# Mutating a minibinder against thioredoxin

The target is thioredoxin from Eubacteriaceae.

Target sequence: MKQFRDISDIKEAICQDNFFILVFSSSNCNVCISVKENIQHLLNKYPYLNFYQVPIDELPAASGDFLVFTVPTVALFHQGKEVYRASRFIPFKELEDKILFYNENL

Starting minibinder: NLEEDLSKLSKPVLRRFLKKAKERYEENNISFFKALAEAMVDVAFSGDADEEDLDEFADILEKYYSENGKEEVDKTPAEYLLKLADD

Folding the sequences together gives this model.
Amino acid sequence: MKQFRDISDIKEAICQDNFFILVFSSSNCNVCISVKENIQHLLNKYPYLNFYQVPIDELPAASGDFLVFTVPTVALFHQGKEVYRASRFIPFKELEDKILFYNENL
Amino acid sequence: NLEEDLSKLSKPVLRRFLKKAKERYEENNISFFKALAEAMVDVAFSGDADEEDLDEFADILEKYYSENGKEEVDKTPAEYLLKLADD
Repeated sequence: MKQFRDISDIKEAICQDNFFILVFSSSNCNVCISVKENIQHLLNKYPYLNFYQVPIDELPAASGDFLVFTVPTVALFHQGKEVYRASRFIPFKELEDKILFYNENL
Repeated sequence: NLEEDLSKLSKPVLRRFLKKAKERYEENNISFFKALAEAMVDVAFSGDADEEDLDEFADILEKYYSENGKEEVDKTPAEYLLKLADD
């Protein structure tokens, strides 16, 4: 799981990636821990899917750039476009359904 | 609409978020809606609002974003929303 320290690095990485999840989190977020564990499980199932952490307590400008209002926020990207988003309570069945759909259309 | 939904928040809560957003908007040359997102993070980590207020505000912004998309929300006029804080 790659963690970013600079917004320019985030933007560079997503420009080069065709299929990925961004997780917006903070250091004091207990719910974020369980969300990351569930997403790690999904990564084991879908080897083409990349996962990036964005610590918005360390990088507050990322909240504006990605229009993130709370943590945790999970966003799925396909071909440079955000195709799914959920915040606070993450419906992982719905997220996995989106992953399956776009994995078949890579 | 966004203005109607935001008017449902208590005035002190709304004023706190909008004042912080105004600071970010004026300093960073960003859309006001992006400034609102940064203000949410600032207020959450400063401890200046309780979790229920943060959740209610986030629900309103997330609904507006989901209904309109990024390009449309970036067009939201700053002065229109800032007037809500001036009562």

All structures and outcomes here are computed rather than measured, with each change in binding reflecting how a prediction judges that variant's interface.

## Lys34Tyr/Asp59Val

We begin with two charged binder residues. Lys34, on helix 3, rests against target Gly64, and Asp59, on helix 4, forms a salt bridge with target Arg88. Replacing them with tyrosine and valine is predicted to be severely damaging.

No reliable bound arrangement emerges, so we have no new contacts to inspect. The lost charge pair or the bulky ring could be responsible. The starting design remains our incumbent, the best so far.

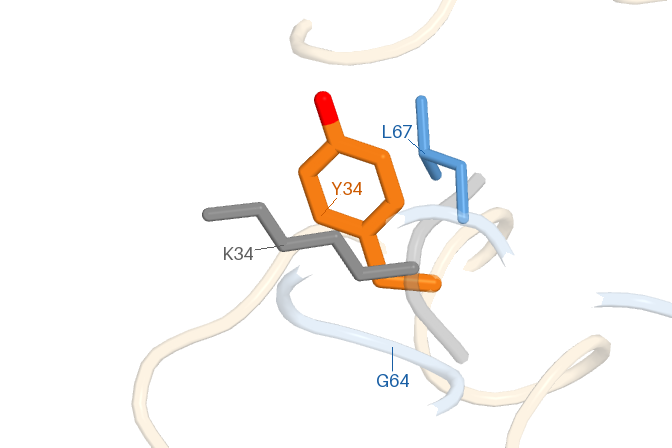
Lys34Tyr beside target Gly64 and Leu67, with the old side chain gray, the new one orange and the target's residues blue. Each close-up shows one of several predicted models, with close polar atoms joined by dashes; the description keeps to bonds found in a majority of the models.

## Phe33His/Glu38Asp

On helix 3, Phe33 lies against target Leu67 and Phe69, while Glu38 meets target Gly64. With histidine and aspartate in their places, the predicted effect is strongly negative.

Again the binder cannot be placed with confidence. A polar ring may suit those hydrophobic neighbours poorly, and aspartate has less reach, but we cannot separate the two.

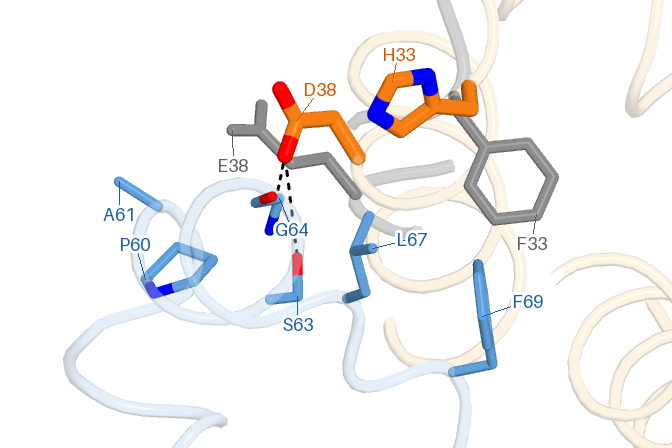
Phe33His/Glu38Asp near target Ser63, Gly64, Leu67 and Phe69.

## Val41Met

Val41, further along helix 3, contacts target Ile56. Exchanging it for methionine is predicted to be advantageous, and this candidate becomes the incumbent.

Met41 keeps target Ile56 and also reaches the target's loop at Val68, Phe69 and Thr70. A longer, flexible hydrophobic chain probably fills space that valine leaves open. Nearby, binder Ala37 now meets target Ser63 and binder Ala58 meets target Thr70, although binder Glu62 gives up its hydrogen bond to that threonine.

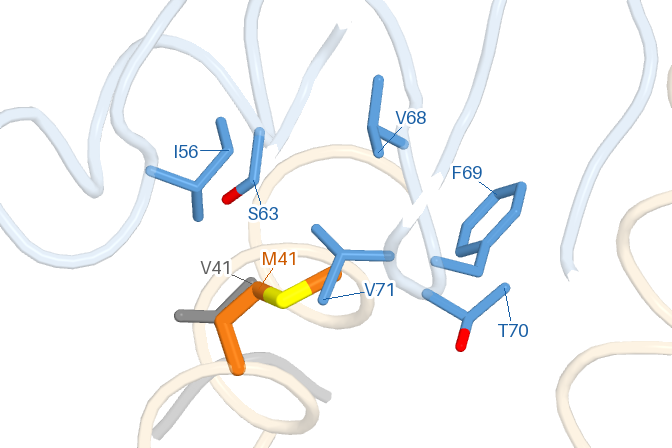
Val41Met among target Ile56, Val68, Phe69 and Thr70.

## Lys70Arg

Over on helix 5, the binder's Lys70 leans on target Leu67. What happens with arginine? The mutation is predicted to be tolerated, with no real gain, so we keep lysine.

Arg70 holds the same contact and hydrogen-bonds to the backbone of target Asp65. Both side chains are long and positive, and they seem to do much the same job.

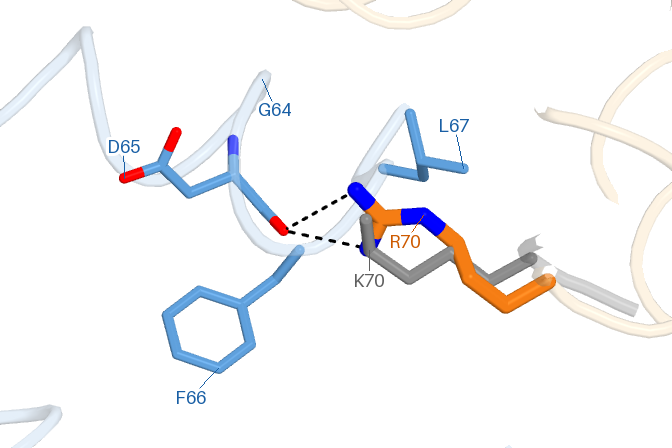
Lys70Arg next to target Asp65 and Leu67.

## Phe45Leu/Val73Ile

Phe45, on helix 3, covers target Ser26, Ile56 and Asp57, and Val73, on helix 5, touches target Leu67. For leucine and isoleucine here, the predicted effect is neutral, and the incumbent stays.

Leu45 retains target Ile56 and Asp57, while Ile73 only grazes target Leu67. Binder Met41 picks up target Ser63 and Val71, but both it and binder Phe33 lose target Phe69. The gains and losses may simply cancel.

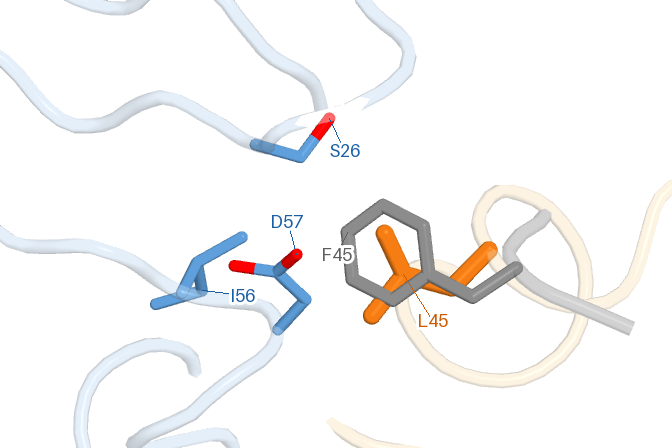
Phe45Leu with target Ser26, Ile56 and Asp57.

## Ala58Trp/Leu61Asn/Tyr65Trp

Now consider helix 4. Ala58 sits against target Phe69 and Thr70, and Leu61 against the same phenylalanine. Tyr65 contacts target Leu67, Glu82 and Arg85, with a hydrogen bond to the glutamate. Introducing two tryptophans and an asparagine is predicted to be highly damaging.

The model offers no dependable complex. Plausibly the large rings crowd the interface, while asparagine deprives target Phe69 of a hydrophobic partner.

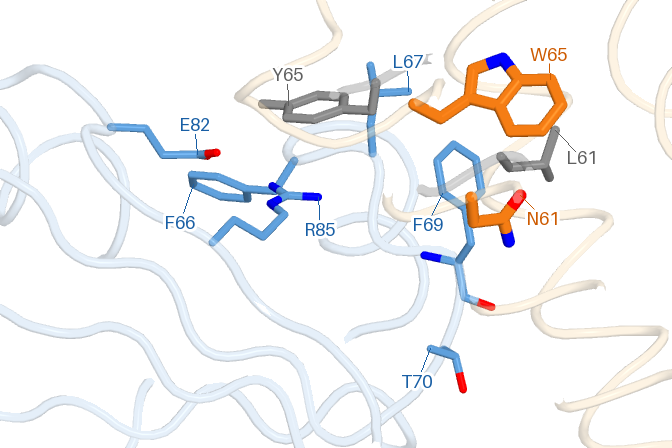
Leu61Asn/Tyr65Trp laid onto the incumbent's pose, near target Leu67, Phe69, Glu82 and Arg85.

## Lys34His/Leu61Thr/Asp74Pro

This candidate spans three helices. In the incumbent, Lys34 touches target Gly64 and Leu67, Leu61 supports target Phe69, and Asp74 just brushes target Leu67. Together, the mutations have a sharply negative predicted effect.

His34 hydrogen-bonds to the backbone of target Gly64 but lets go of the leucine. Thr61 scarcely reaches target Phe69, and Pro74 has no lasting contact. Thinner hydrophobic packing is a likely cause, and proline may also disturb helix 5.

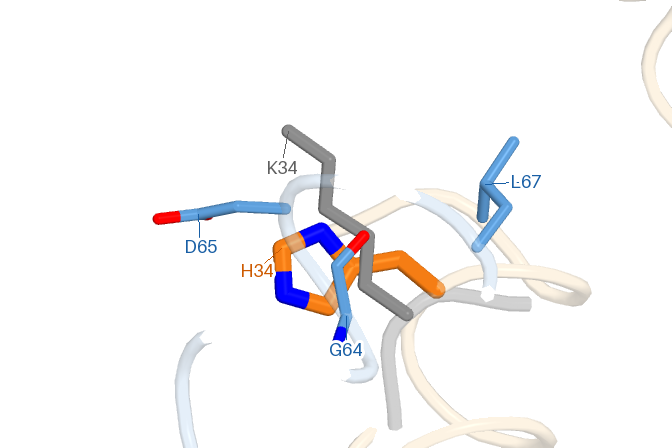
Lys34His alongside target Gly64, Asp65 and Leu67.

## Leu61Ser

Here Leu61, the neighbour of target Phe69, changes alone. Serine is predicted to be damaging.

Ser61 still touches the ring, but a small polar side chain presumably buries it less well than leucine does. Notice that a contact can survive while its chemistry changes.

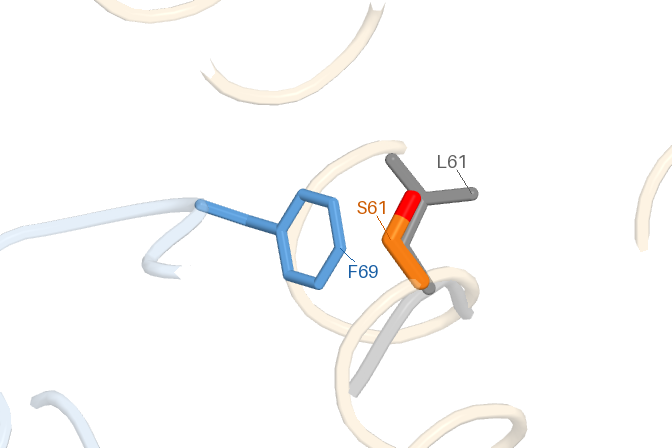
Leu61Ser beside target Phe69.

## Ala37Lys/Asp55Asn/Asp74Trp

Ala37, on helix 3, nestles against target Ser63 and Phe69. Asp55, on helix 4, pairs its charge with target Arg88, and Asp74 skims target Leu67. The predicted effect of mutating all three is heavily negative.

The binder's position becomes uncertain. One suspect is lysine, which brings length and charge to a snug, partly hydrophobic site, although the other mutations may contribute.

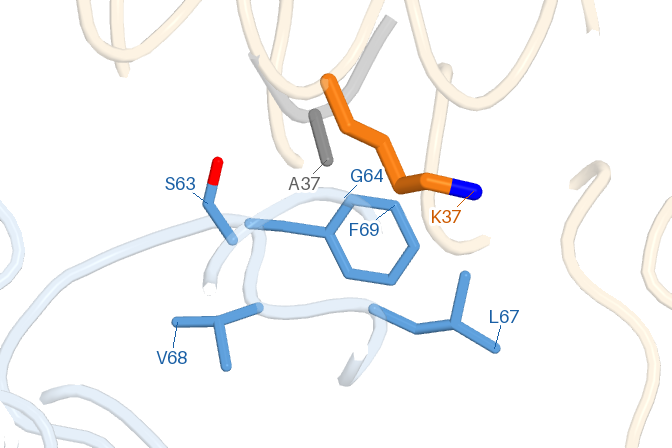
Ala37Lys near target Ser63, Leu67 and Phe69.

## Ala37Leu/Asp55Glu/Tyr65Met

Again we start from Ala37 on target Ser63 and Phe69, and Asp55 on target Arg88. They are joined by Tyr65, which spans target Leu67, Glu82 and Arg85. This combination is predicted to be very damaging.

Leu37 adds target Gly64 and Leu67 to its contacts, but Glu55 loses the salt bridge. Met65 lies on target Leu67 and Phe69, away from the tyrosine's charged partners. Those polar losses may outweigh the added packing, or leucine may wedge the surfaces apart.

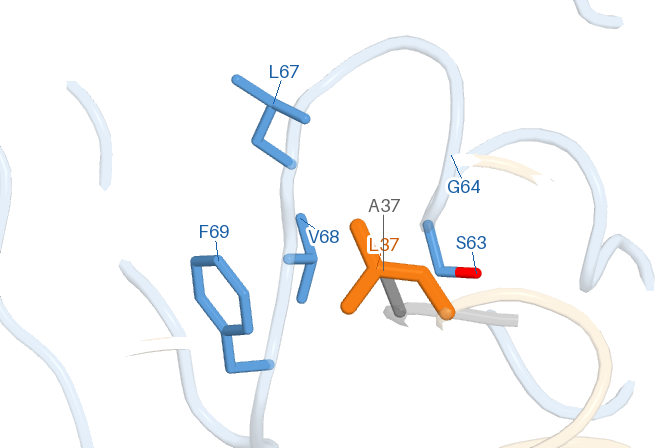
Ala37Leu among target Ser63, Gly64, Leu67 and Phe69.

## Lys34Asp/Lys70Asn

Both of these binder lysines rest on target Leu67, and Lys34 also meets target Gly64. Shortening them to aspartate and asparagine has a large negative predicted effect.

With no trustworthy complex, we can only infer why. Lysine's hydrocarbon stem can cover a leucine, and an aspartate at position 34 might also repel the nearby target Asp65.

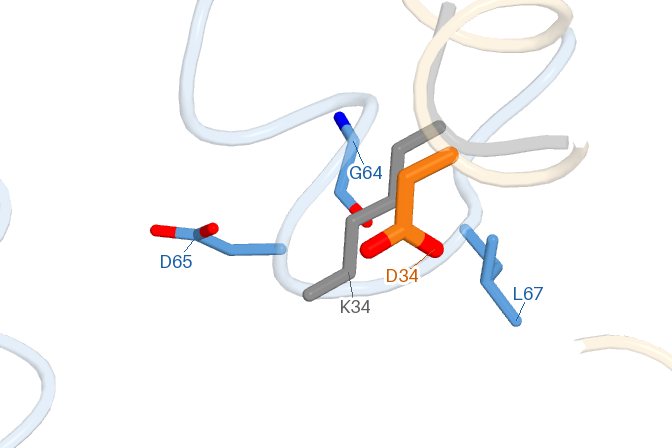
Lys34Asp with target Gly64, Asp65 and Leu67.

## Phe33Trp/Phe45Glu/Lys70Ala

Phe33 currently touches target Phe69, Phe45 lies over target Ser26, Ile56 and Asp57, and Lys70 meets target Leu67. The triple mutation is predicted to be tolerated, leaving the incumbent in place.

Trp33 and Ala70 make only glancing contacts. Glu45 hydrogen-bonds to target Ser26 but sits near the like charge of target Asp57, and binder Tyr65 gains a hydrogen bond to target Arg85. The new bonds perhaps offset the repulsion and looser packing.

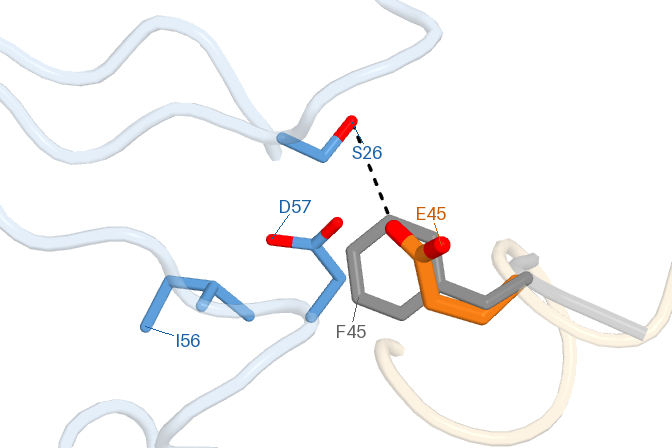
Phe45Glu beside target Ser26, Ile56 and Asp57.

## Glu38Ala

Glu38 rests against target Gly64, in a helix. Trimming it to alanine is predicted to be severely damaging.

Ala38 makes only faint contact with target Ser63, and binder Met41 loses target Val68. Glutamate's length may help seat helix 3, since glycine leaves room for a side chain to lie close. Still, the contacts do not fully explain so large an effect.

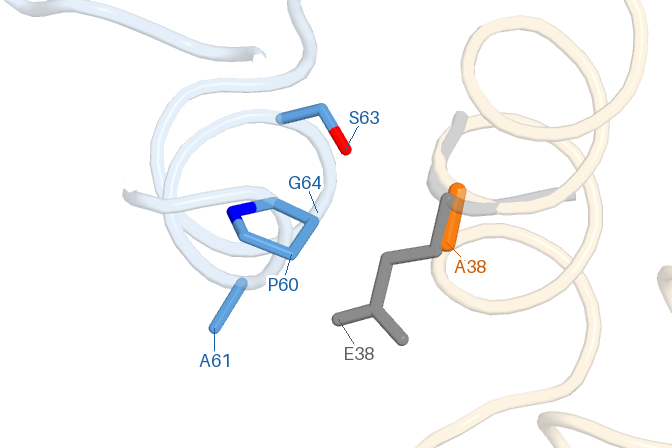
Glu38Ala near target Pro60, Ala61, Ser63 and Gly64.

## Glu38Asp/Glu62Leu/Tyr65Phe

Besides Glu38 on target Gly64, this candidate alters two hydrogen-bonding residues of helix 4. Glu62 touches target Phe69 and bonds to target Ser87, while Tyr65 touches target Leu67 and Arg85 and bonds to target Glu82. The predicted effect is strongly negative.

Asp38 forms hydrogen bonds to target Ser63 and the backbone of target Gly64. Leu62 keeps its packing without the bond, and Phe65 retains only target Leu67. The polar groups removed from helix 4 may matter, as may the shorter reach at position 38.

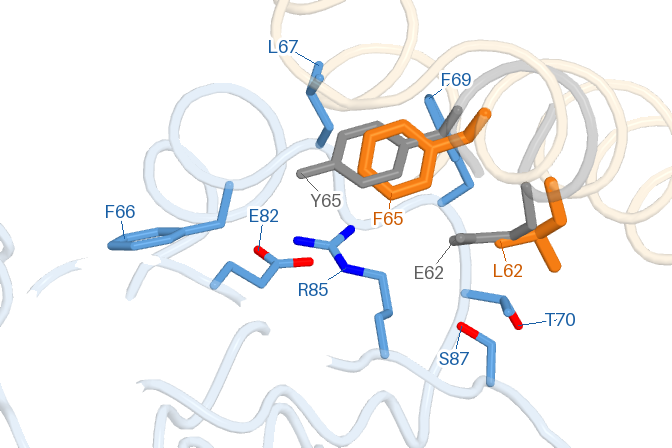
Glu62Leu/Tyr65Phe with target Leu67, Phe69, Glu82, Arg85 and Ser87.

## Lys34Gln/Ala44Gln

Back on helix 3, Lys34 contacts target Gly64 and Leu67, whereas Ala44 has no consistent partner. Glutamine at both positions is predicted to be advantageous, so both join Met41 in a new incumbent.

Gln34 preserves the lysine's contacts, and Gln44 reaches target Thr70. Binder Met41 adds target Ser63 and Val71, and binder Asp55 gains a backbone hydrogen bond with target Arg88. Extending the interface along the target's loop probably helps, though neither mutation is tested alone.

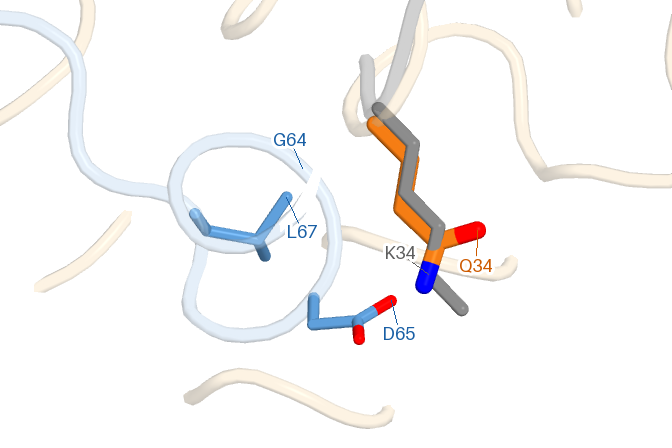
Lys34Gln next to target Gly64, Asp65 and Leu67.

## Met40Thr/Ala49Leu

Met40, on helix 3, lies against target Phe69, and Ala49, in a binder loop, makes no stable contact. With threonine and leucine, the predicted effect is negative, and neither is kept.

Thr40 still touches target Phe69 and hydrogen-bonds to its backbone, while Leu49 finds no partner. However, binder Met41 loses target Ser63 and Val71, and binder Tyr65 loses its bond to target Glu82. A local gain may come at the expense of the wider fit.

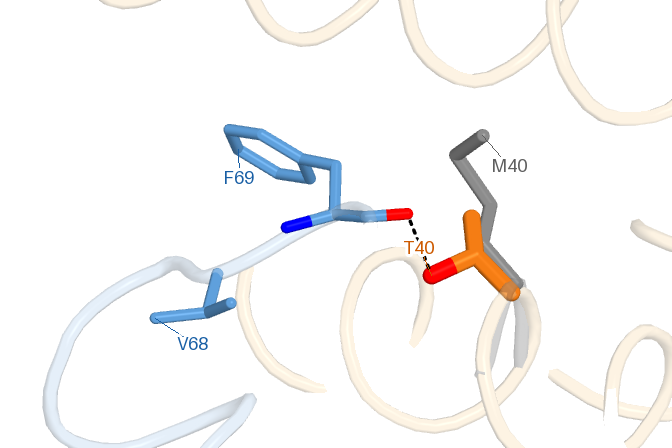
Met40Thr beside target Val68 and Phe69.

## Phe33Met/Phe45Leu/Asp55Leu

Phe33 meets target Phe69, Phe45 covers target Ser26, Ile56 and Asp57, and Asp55 holds target Arg88 through a salt bridge and a backbone hydrogen bond. A methionine and two leucines here are predicted to be advantageous, and all three are carried forward.

Met33 keeps target Phe69, Leu45 keeps target Ile56 and Asp57, and Leu55 lies against target Arg88. Binder Gln44 now hydrogen-bonds to target Thr70, and binder Ala58 meets target Phe69 and Thr70, although binder Met41 loses that phenylalanine. The helices may settle better around the loop, but no single mutation can take the credit.

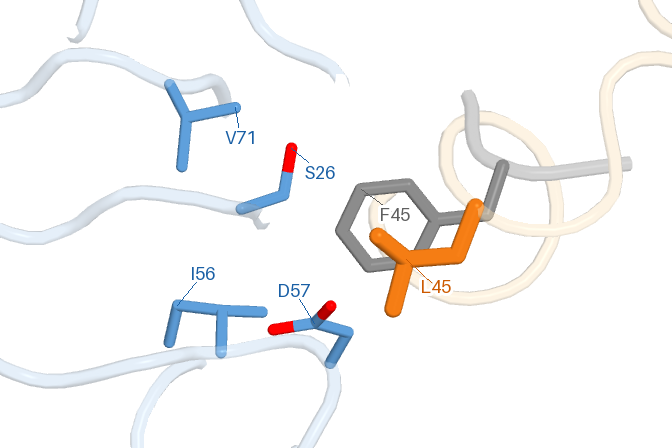
Phe45Leu with target Ser26, Ile56, Asp57 and Val71.

## Phe33Met/Lys34Gln/Val41Met/Ala44Gln/Phe45Leu/Asp55Leu

That incumbent is the best design overall. Its interface is modelled with confidence, and relative to the start, the predicted effect of its six mutations is strongly positive.

Final sequence: NLEEDLSKLSKPVLRRFLKKAKERYEENNISFMQALAEAMMDVQLSGDADEEDLLEFADILEKYYSENGKEEVDKTPAEYLLKLADD

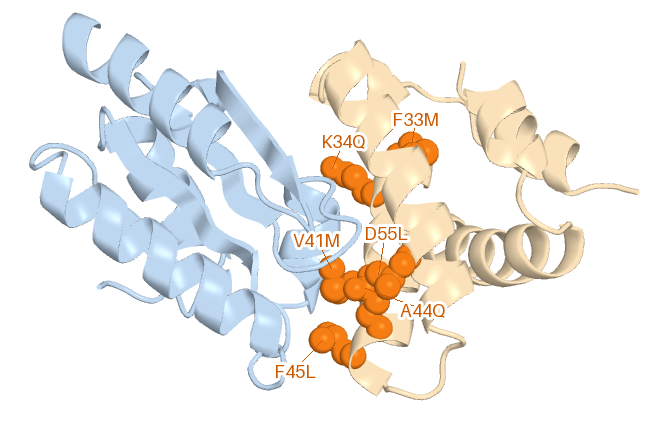
The whole final complex, with the target pale blue, the binder pale orange and the side chains that differ from the start as orange spheres.

So what does this target want? The predictions favor hydrophobic cover for its loop from Leu67 to Val71, supplied mainly by binder helices 3 and 4. Single mutations give the clearest evidence: a long, flexible methionine at binder position 41, leucine at 61 against target Phe69, and glutamate at 38 against target Gly64.

The combined mutations suggest, less firmly, keeping binder position 37 small, retaining Met40, and using long polar side chains at 34 and 44. The favored design also keeps polar links from binder Asp59, Glu62 and Tyr65 to target Arg88, Ser87 and Glu82, respectively. Binder positions 33, 45 and 70 appear more forgiving, and leucine can replace the charge at 55, at least alongside Met33 and Leu45.

The predictions argue against shortening binder Glu38 or making position 61 small and polar. They also disfavor combinations that add bulk at 37 or 58, put a ring or aspartate at 34, or strip the hydrogen-bonding groups from 62 and 65. An extra hydrogen bond is no guarantee of better predicted binding if the surrounding fit suffers.